# Shaping a minibinder against a DUF433 protein

A phenylalanine stands out from one helix of the target, a bacterial DUF433 domain-containing protein, with leucines and arginines around it. Elsewhere the site offers aspartates beside a tyrosine, and loops bearing more arginines. The binder is a 66-residue minibinder with a helix and three strands. All structures and binding outcomes here are computed predictions, not laboratory measurements.

Target sequence: MTARIIDRGRGPEIEGTRITVYDVVDYWRKGWQHDQIAGLFRLPPDDVQEAIRYIEQHHDEVMAEYQKILDRHRSYEYPADVKERLRRNREKFQARLAELQAT

Starting binder: GMTLEEAVREFVRDYVNILLDAGIYIARKRFTFEFDYFGIPLKITFTVIYADEDDNPRIAILIERQ

Here is the predicted structure of the unmutated complex.
């Protein structure tokens, strides 16, 4: 049974999940096929196709809200101590990469 | 020893945990980081998935070539 697209207050989402159509747009707009997106989210491909159908049928409304979501995310600033921890985490990752490439 | 996939998982898990430990609800669900590996440009995309009502979100990770 293919999941429906329902709205529980976070916008249209795949029933039984917290994955919104906007999460699907992140990849759909980059040209990903439904089965690639489904693999990423661990969802049945048919459920992702249903989300894509919703996006296509409500295209302008979905994309307008998607843009507002992107704008809100771009404007958020983490506290300085959090930023420093994230920076140190990035540095640790780079050190791991260097070790892997030296071996 | 550690593989690239294990290093990426460590990076992503620690990234998300830093935000959660700070009490920051992750409204942004998708994150992208670029890096070079043996001269090949690669990209990590990870998505934070809140399954139902759990407080411990799952993280979907993708590594792809440019």
């Amino acid at each position: 049974m293919t999941a429906r697209i329902i709205d529980r207050g976070r916008g249209p989402e795949i029933e039984g999940t917290r994955i919104t159509v906007y999460d699907v747009v992140d990849y759909w707009r980059k040209g990903w096929q439904h089965d690639q997106i489904a693999g990423l989210f661990r969802l049945p491909p048919d459920d992702v196709q249903e989300a894509i159908r919703y996006i296509e049928q409500h295209h302008d409304e979905v994309m307008a809200e998607y843009q507002k979501i992107l704008d809100r995310h771009r404007s958020y600033e983490y506290p300085a101590d959090v930023k420093e921890r994230l920076r140190r985490n990035r540095e640790k990752f780079q050190a791991r990469l260097a070790e892997l490439q030296a071996t | 020893g550690m593989t690239l996939e294990e290093a990426v998982r460590e990076f992503v898990r620690d990234y998300v945990n830093i935000l959660l430990d700070a009490g920051i609800y992750i409204a942004r669900k998708r994150f992208t980081f670029e890096f070079d590996y043996f001269g090949i440009p690669l990209k990590i995309t990870f998505t934070v998935i809140y399954a139902d009502e759990d407080d411990n979100p799952r993280i979907a990770i993708l590594i792809e070539r440019q």

Each design adds mutations to the best design so far and is compared with it. Mutated residues always belong to the binder, and the partners they touch belong to the target. Because mutations come in groups, the reasons offered are inferences.

## The helix face and the central strand

Do F11W, L20K and R30P make this a weaker binder? F11, in the binder's helix, lies against target N89, R90 and F93, loop residue R30 pairs with D26, and L20 has no lasting contact. No, predicted binding is about unchanged, so the starting design stays. W11 keeps N89 and F93 but leaves R90, while P30 touches D26 without a salt bridge. That charge pair seems dispensable, perhaps because binder R28 now pairs with target D23.

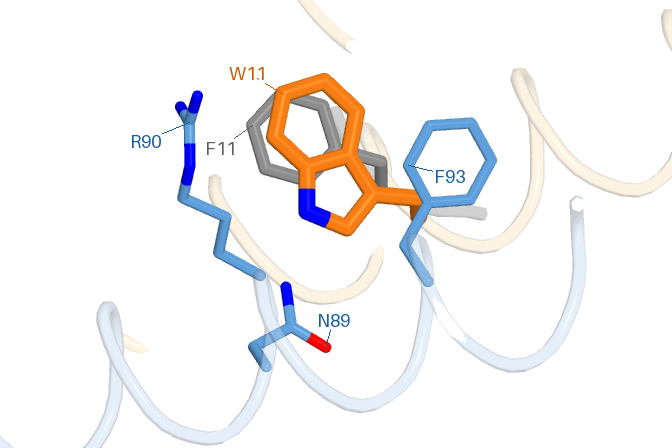
F11W beside target N89, R90 and F93, with the old side chain gray, the new one orange and target residues blue. Here and below, any dashes link polar atoms that lie close in one sampled model; some don't hold up in repeat predictions, and the text doesn't count them.

How should F11Y and R58H affect complex formation? F11 also hydrogen-bonds to target N89 through its backbone, and R58, on the third strand, sits near the like-charged target R42. Complex formation is predicted to be essentially unaffected, and neither mutation is kept. Y11 reproduces the phenylalanine's contacts, as a similar ring might. H58 only grazes F41, and easing the possible repulsion brings no evident benefit.

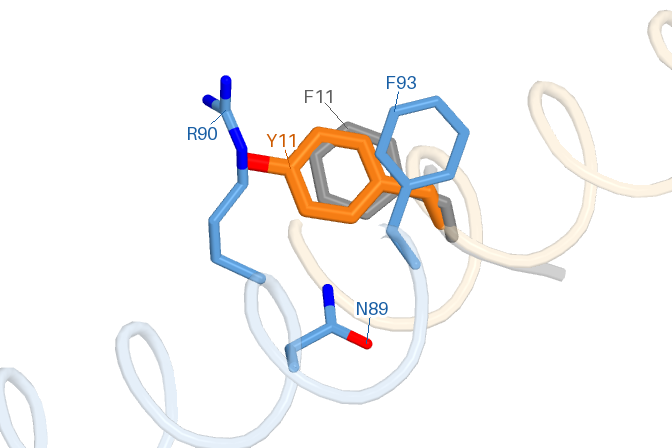
F11Y with target N89, R90 and F93.

What would you expect from D21E and T47R? D21, in the helix, pairs with target R85, while T47, on the central strand, hydrogen-bonds to Y27 and touches F41. Expect stronger binding, according to the prediction; this becomes the best design so far. E21 preserves the R85 pairing. R47 keeps the bond to Y27, lies against its ring and forms salt bridges with D23 and D26. A long, positive side chain suits that acidic patch and is the likelier contributor.

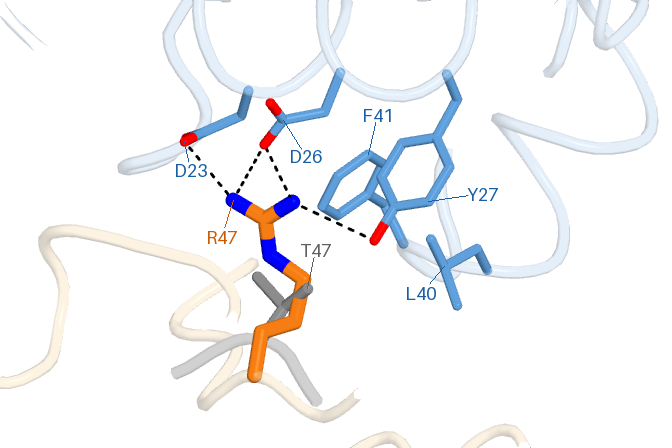
T47R with target D23, D26, Y27, L40 and F41.

What do D36N, R47M and R58W do to affinity? D36, on the first strand, skims target L97 and Q101, R47 engages D23, D26 and Y27, and R58 touches R42 and bonds to the L40 backbone. Nothing meaningful: predicted affinity holds steady, and the mutations are set aside. N36 remains peripheral, M47 rests on Y27 and F41, and W58 covers L40, F41 and R42. Nonpolar contact may be making up for the lost salt bridges.

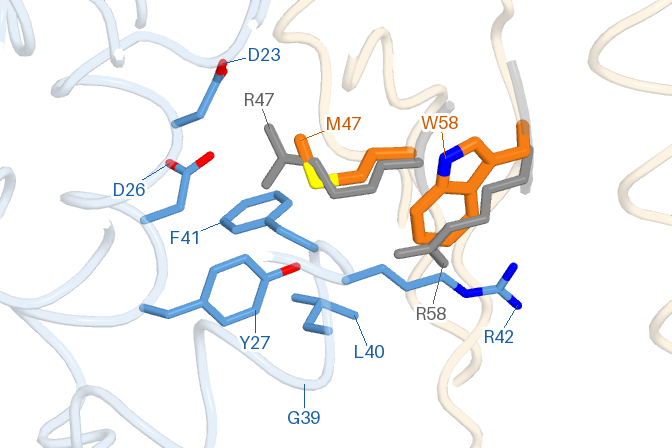
R47M and R58W with target D23, D26, Y27 and residues 39 to 42.

In deciding what to keep, should we expect the F11L, D14N and E53D variant to bind worse? F11 lies on target N89, R90 and F93, its helix neighbor D14 pairs with K92, and loop residue E53 pairs with R8. No, it is predicted to bind about as well, and the best design so far stands. L11 still meets N89 and F93, N14 hydrogen-bonds to N89, and D53 merely brushes R18. Position 11 apparently does not need an aromatic ring.

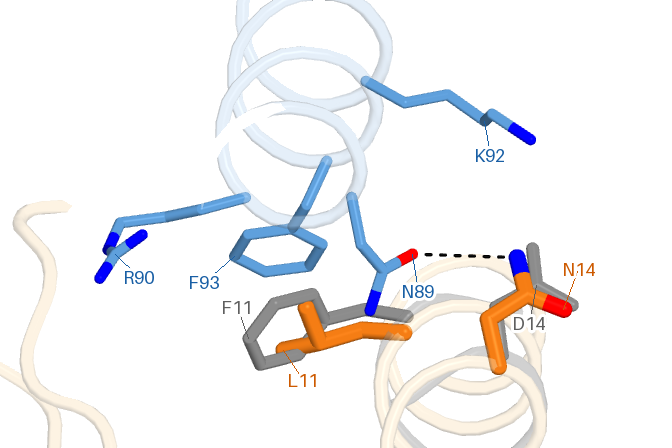
F11L and D14N with target N89, R90, K92 and F93.

Does the L4Q, F33V and I49V variant hold the target more tightly? L4, in the helix, touches target L100, while strand residues F33 and I49 rest on R90 and on L40 and F41, respectively. Seemingly not; its predicted grip loosens, and it is dropped. Q4 and V33 hardly reach their old partners, and V49 retains only F41. Each mutation removes nonpolar surface, so the cost may be shared.

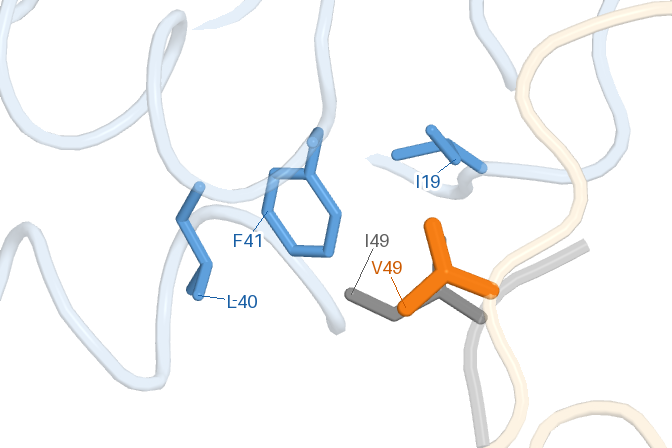
I49V with target I19, L40 and F41.

Do E10I, E21D and R47Q weaken binding? In the helix, E10 touches target K92 and pairs with R96, and E21 pairs with R85; R47 bridges to D23 and D26. No, computed binding is about the same, and nothing is carried forward. I10 leans on R96, D21 keeps its salt bridge, and Q47 hydrogen-bonds to D26 and Y27. A neutral polar group can evidently serve at position 47, at least in this combination.

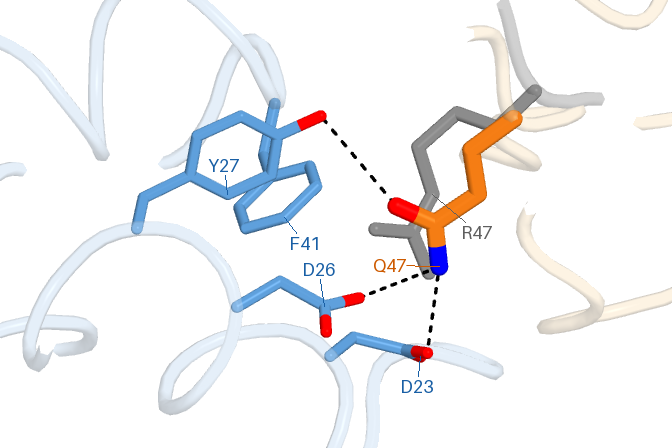
R47Q with target D23, D26, Y27 and F41.

## The loops and their neighbors

What is the likely effect of I24V, F33W and A51S on complex formation? I24, in the loop after the helix, contacts target Y78 and V82, F33 rests on R90, and loop residue A51 skims residues 16 to 19 and F41. The prediction leaves complex formation largely unaffected, so these are not kept. V24 trades V82 for P79, W33 stays on R90, and S51 makes a backbone hydrogen bond with R18. Similar side chains seem to be doing similar jobs.

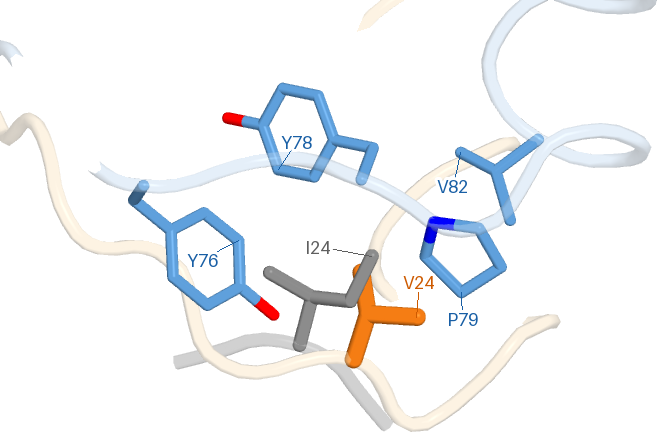
I24V with target Y76, Y78, P79 and V82.

What would you expect if M2I, R28N and T32E were applied? M2, near the binder's start, touches target R96, loop residue R28 grazes H73, and strand residue T32 has no stable partner. Expect stronger binding, probably; this is the new best design so far. I2 reaches L100 as well as R96, and E32 still has no partner. N28 hydrogen-bonds to the backbone of target R18, so its compact amide may help anchor the loop.

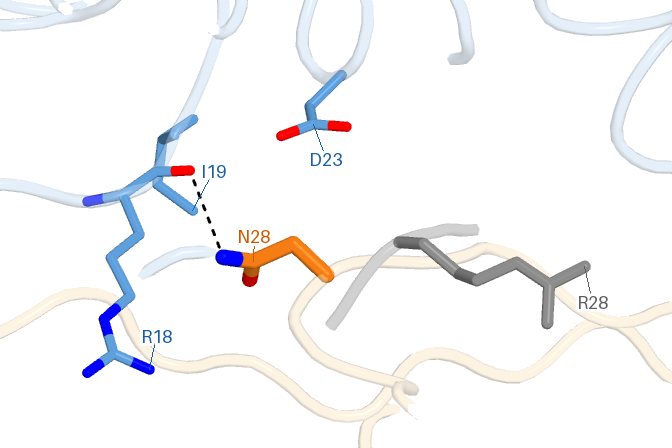
R28N with target R18, I19 and D23, the old binder laid onto the new pose.

What do N28D, R47L and Y50F do to affinity? N28 bonds to the target's R18 backbone, R47 engages D23, D26, Y27 and F41, and loop residue Y50 lies against R18. They lower predicted affinity sharply and are discarded. D28 loses the backbone bond and touches H73, L47 contacts only L40 and F41, and F50 stays on R18. Methionine was tolerated at 47, so lost charge alone is an unlikely explanation. Leaving Y27 and freeing the loop may both matter.

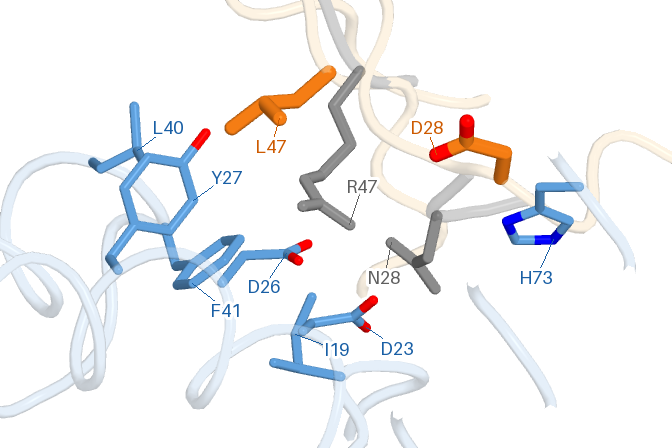
R47L and N28D with target I19, D23, D26, Y27, L40, F41 and H73.

Should the F11W and L62E variant bind worse than the best design so far? F11 sits against target N89, R90 and F93, and L62, on the third strand, touches W32. No, the two are predicted to bind about equally, so the mutations are left behind. W11 again keeps N89 and F93. E62 exchanges the W32 contact for a salt bridge with target K30, apparently an even trade.

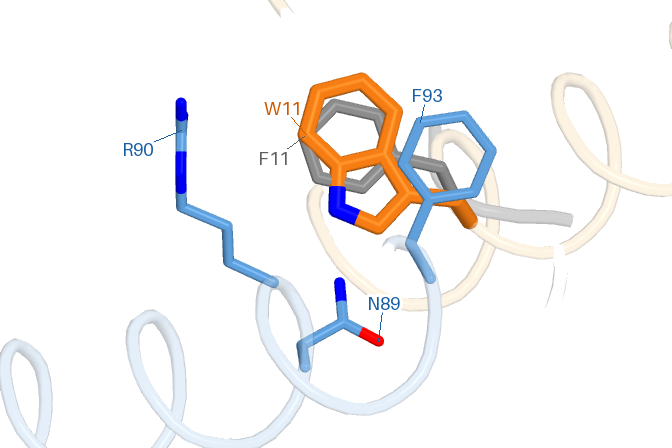
F11W with target N89, R90 and F93.

Does the I18D, E21W and Y50F variant hold on more tightly? I18, in the helix, nestles against target R85, L86 and N89, E21 pairs with R85, and Y50 touches R18. Seemingly not; the modelled grip weakens, and the design is dropped. D18 takes over the R85 salt bridge and bonds to N89, but abandons L86. W21 rests on R85 and F50 on R18. Polar contacts may be poor compensation for covering a leucine, though Y50F, also present in an earlier weaker design, cannot be cleared.

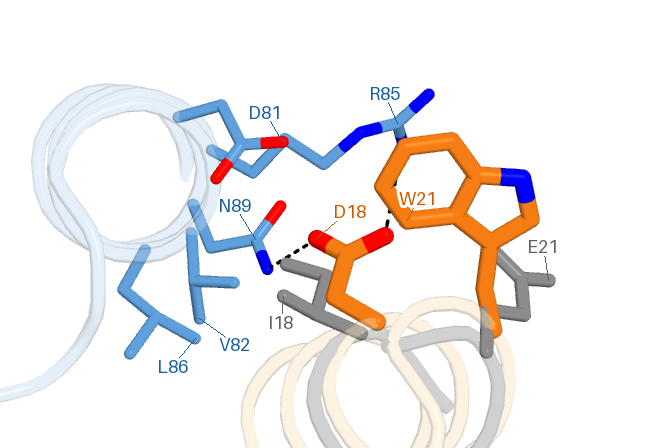
I18D and E21W with target D81, V82, R85, L86 and N89.

Do N28H, R47K and A51Y make a weaker binder? N28 holds the target's R18 backbone, R47 spans D23, D26, Y27 and F41, and A51 touches I19. Yes, it is predicted to be weaker and is not kept. H28 shifts to D23, and Y51 makes a backbone hydrogen bond with R18. K47 preserves the salt bridges but loses Y27 and F41, hinting that reaching Y27 matters more than charge alone.

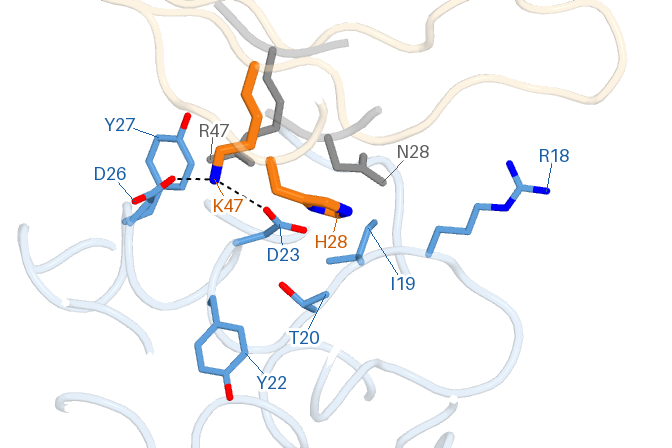
R47K and N28H with target R18, I19, T20, Y22, D23, D26 and Y27.

## Around the target's F93

How should A7G, E10L and F35Y affect complex formation? In the helix, A7 touches target F93 and E10 pairs with R96; F35, on the first strand, lies on F93 and L97. Little change is predicted, and the best design so far stays. G7 nearly loses contact, L10 leans on R96, and Y35 adds Q94 while keeping its old partners. The R96 salt bridge again looks optional.

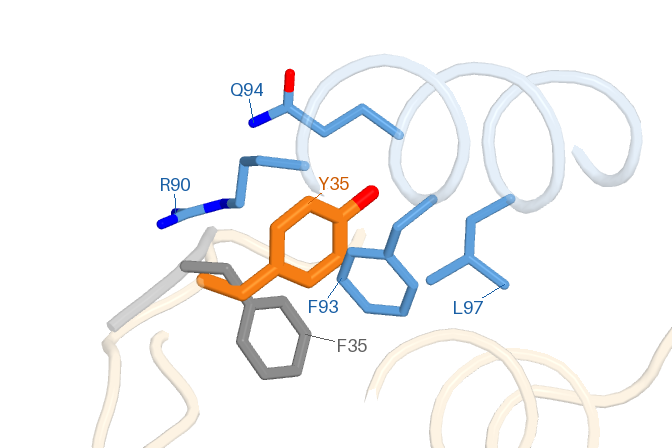
F35Y with target R90, F93, Q94 and L97.

What would you expect from A7Y, V8I and D55T? A7 and V8 both touch target F93, and loop residue D55 pairs with R18. Expect roughly unchanged binding in the prediction; none is adopted. Y7 spreads over F93, R96 and L100 and bonds to E99, I8 stays on F93, and T55 has no regular partner. Binder I2 loses R96 and L100, so the tyrosine may mostly take over surface that was already covered.

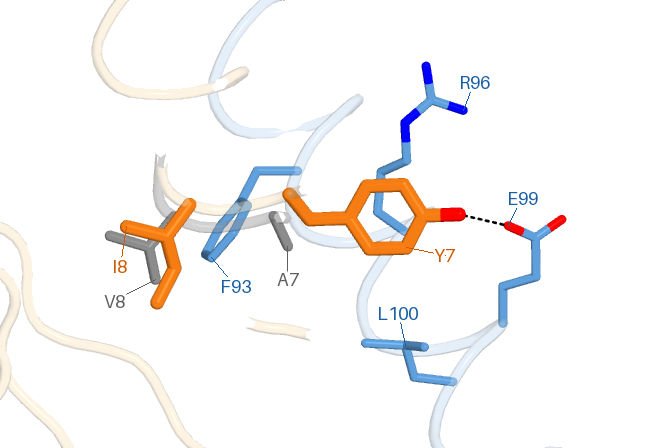
A7Y and V8I with target F93, R96, E99 and L100.

What do A7L, A27E and K29R do to affinity? A7 touches target F93, while loop residues A27 and K29 only brush R18 and H73, respectively. They raise predicted affinity, giving a new best design so far. L7 contacts F93, R96 and L97, E27 forms salt bridges with R10 and R18, and R29 settles against H73. Binder N28 also gains a bond to D23. Since glycine and tyrosine at 7 brought no net change, the acid facing the target's arginines is a plausible source of the gain.

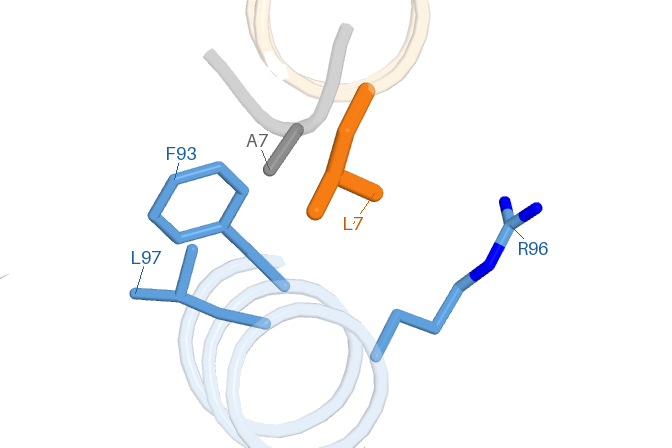
A7L with target F93, R96 and L97.

## The patch at the target's Y78 and L86

Should we expect the L19Y, A22K and D36N variant to bind worse? Near the end of the helix, L19 contacts target Y78 and L86 and A22 grazes V82; D36 skims L97 and Q101. Yes, it is predicted to bind much worse and is discarded. Y19 keeps both partners, K22 touches V82 and pairs with D81, and N36 changes little. The contacts do not explain the drop. D36N was tolerated before, so crowding by the larger helix residues is one possibility.

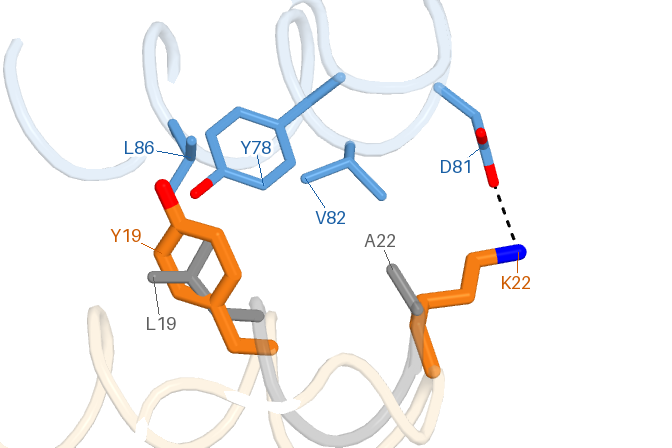
L19Y and A22K with target Y78, D81, V82 and L86.

Does the E10D, R29Y and I49T variant hold on more tightly? E10 pairs with target R96, R29 lies on H73, and I49 rests on F41. Seemingly not; its predicted grip is far looser, and it is dropped. D10 and Y29 keep the same partners, and T49 touches I19 and F41, while binder R58 loses its bonds to the L40 and F41 backbone. A hydroxyl may suit this nonpolar spot poorly, but the contacts hardly account for so large a fall.

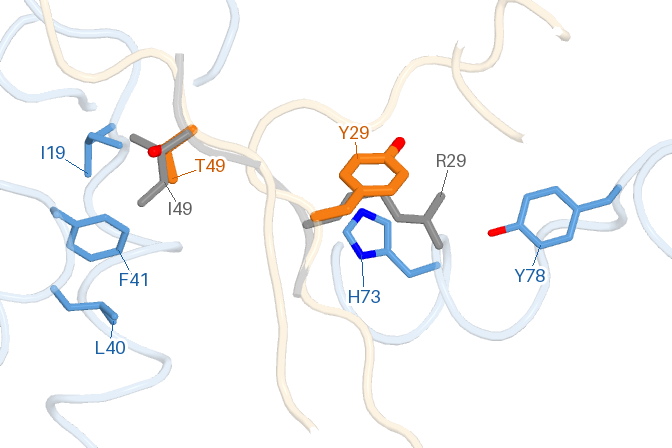
I49T and R29Y with target I19, L40, F41, H73 and Y78.

Do E10D, L19V and E27V weaken binding? E10 pairs with target R96, L19 contacts Y78 and L86, and E27 bridges to R10 and R18. Yes, predicted binding is far weaker, so these too are left out. D10 keeps its salt bridge, V19 scarcely reaches Y78, and V27 only brushes R18; binder N28 also lets go of D23. Losing both nonpolar contact and the loop's charge pairing could explain this, although E10D recurs in a much weaker design and may contribute.

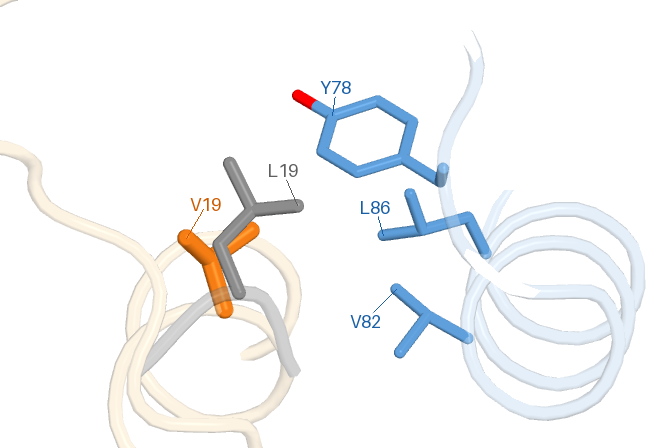
L19V with target Y78, V82 and L86.

## What this target wants from a binder

The best design overall carries M2I, A7L, D21E, A27E, R28N, K29R, T32E and T47R. It is predicted to bind far better than the starting design, with a confidently modelled interface.

Final binder: GITLEELVREFVRDYVNILLEAGIYIENRRFEFEFDYFGIPLKITFRVIYADEDDNPRIAILIERQ

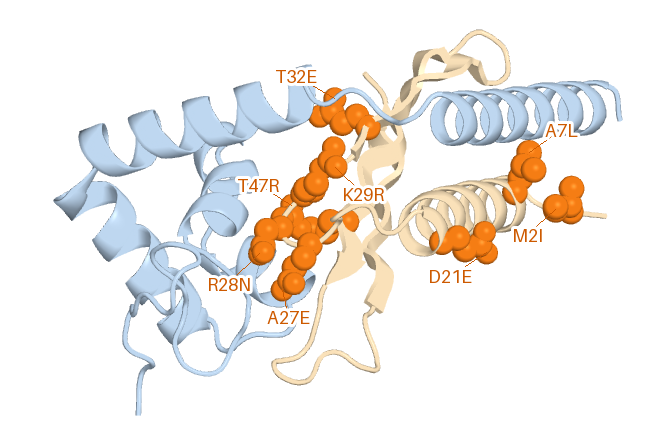
The final complex, with the target pale blue, the binder pale orange and side chains that differ from the start as orange spheres.

The predictions favor a nonpolar face against the target's F93 and L97, supplied by binder L7, V8, F11, F35 and Y37. Positions 7 and 11 accept a range of sizes. They also favor keeping I18 and L19 over target L86, a large ring at 33 against R90, and isoleucine at 49 against F41.

On the polar side, the favored arrangement is glutamate at 27 facing target R10 and R18, asparagine at 28 bonding to the R18 backbone and D23, and an acid at 21 facing R85. Position 47 appears to need a side chain that reaches Y27. Arginine does so while pairing with D23 and D26, and methionine and glutamine were tolerated. Salt bridges from positions 10, 14 and 30 look optional.

The predictions argue against a charge at 18, a larger or smaller residue at 19, shrinking 33 or 49, and giving up E27, N28 or the contact with Y27. E10D and Y50F also deserve caution despite keeping their contacts. Each warning comes from grouped mutations, so none is pinned to a single residue.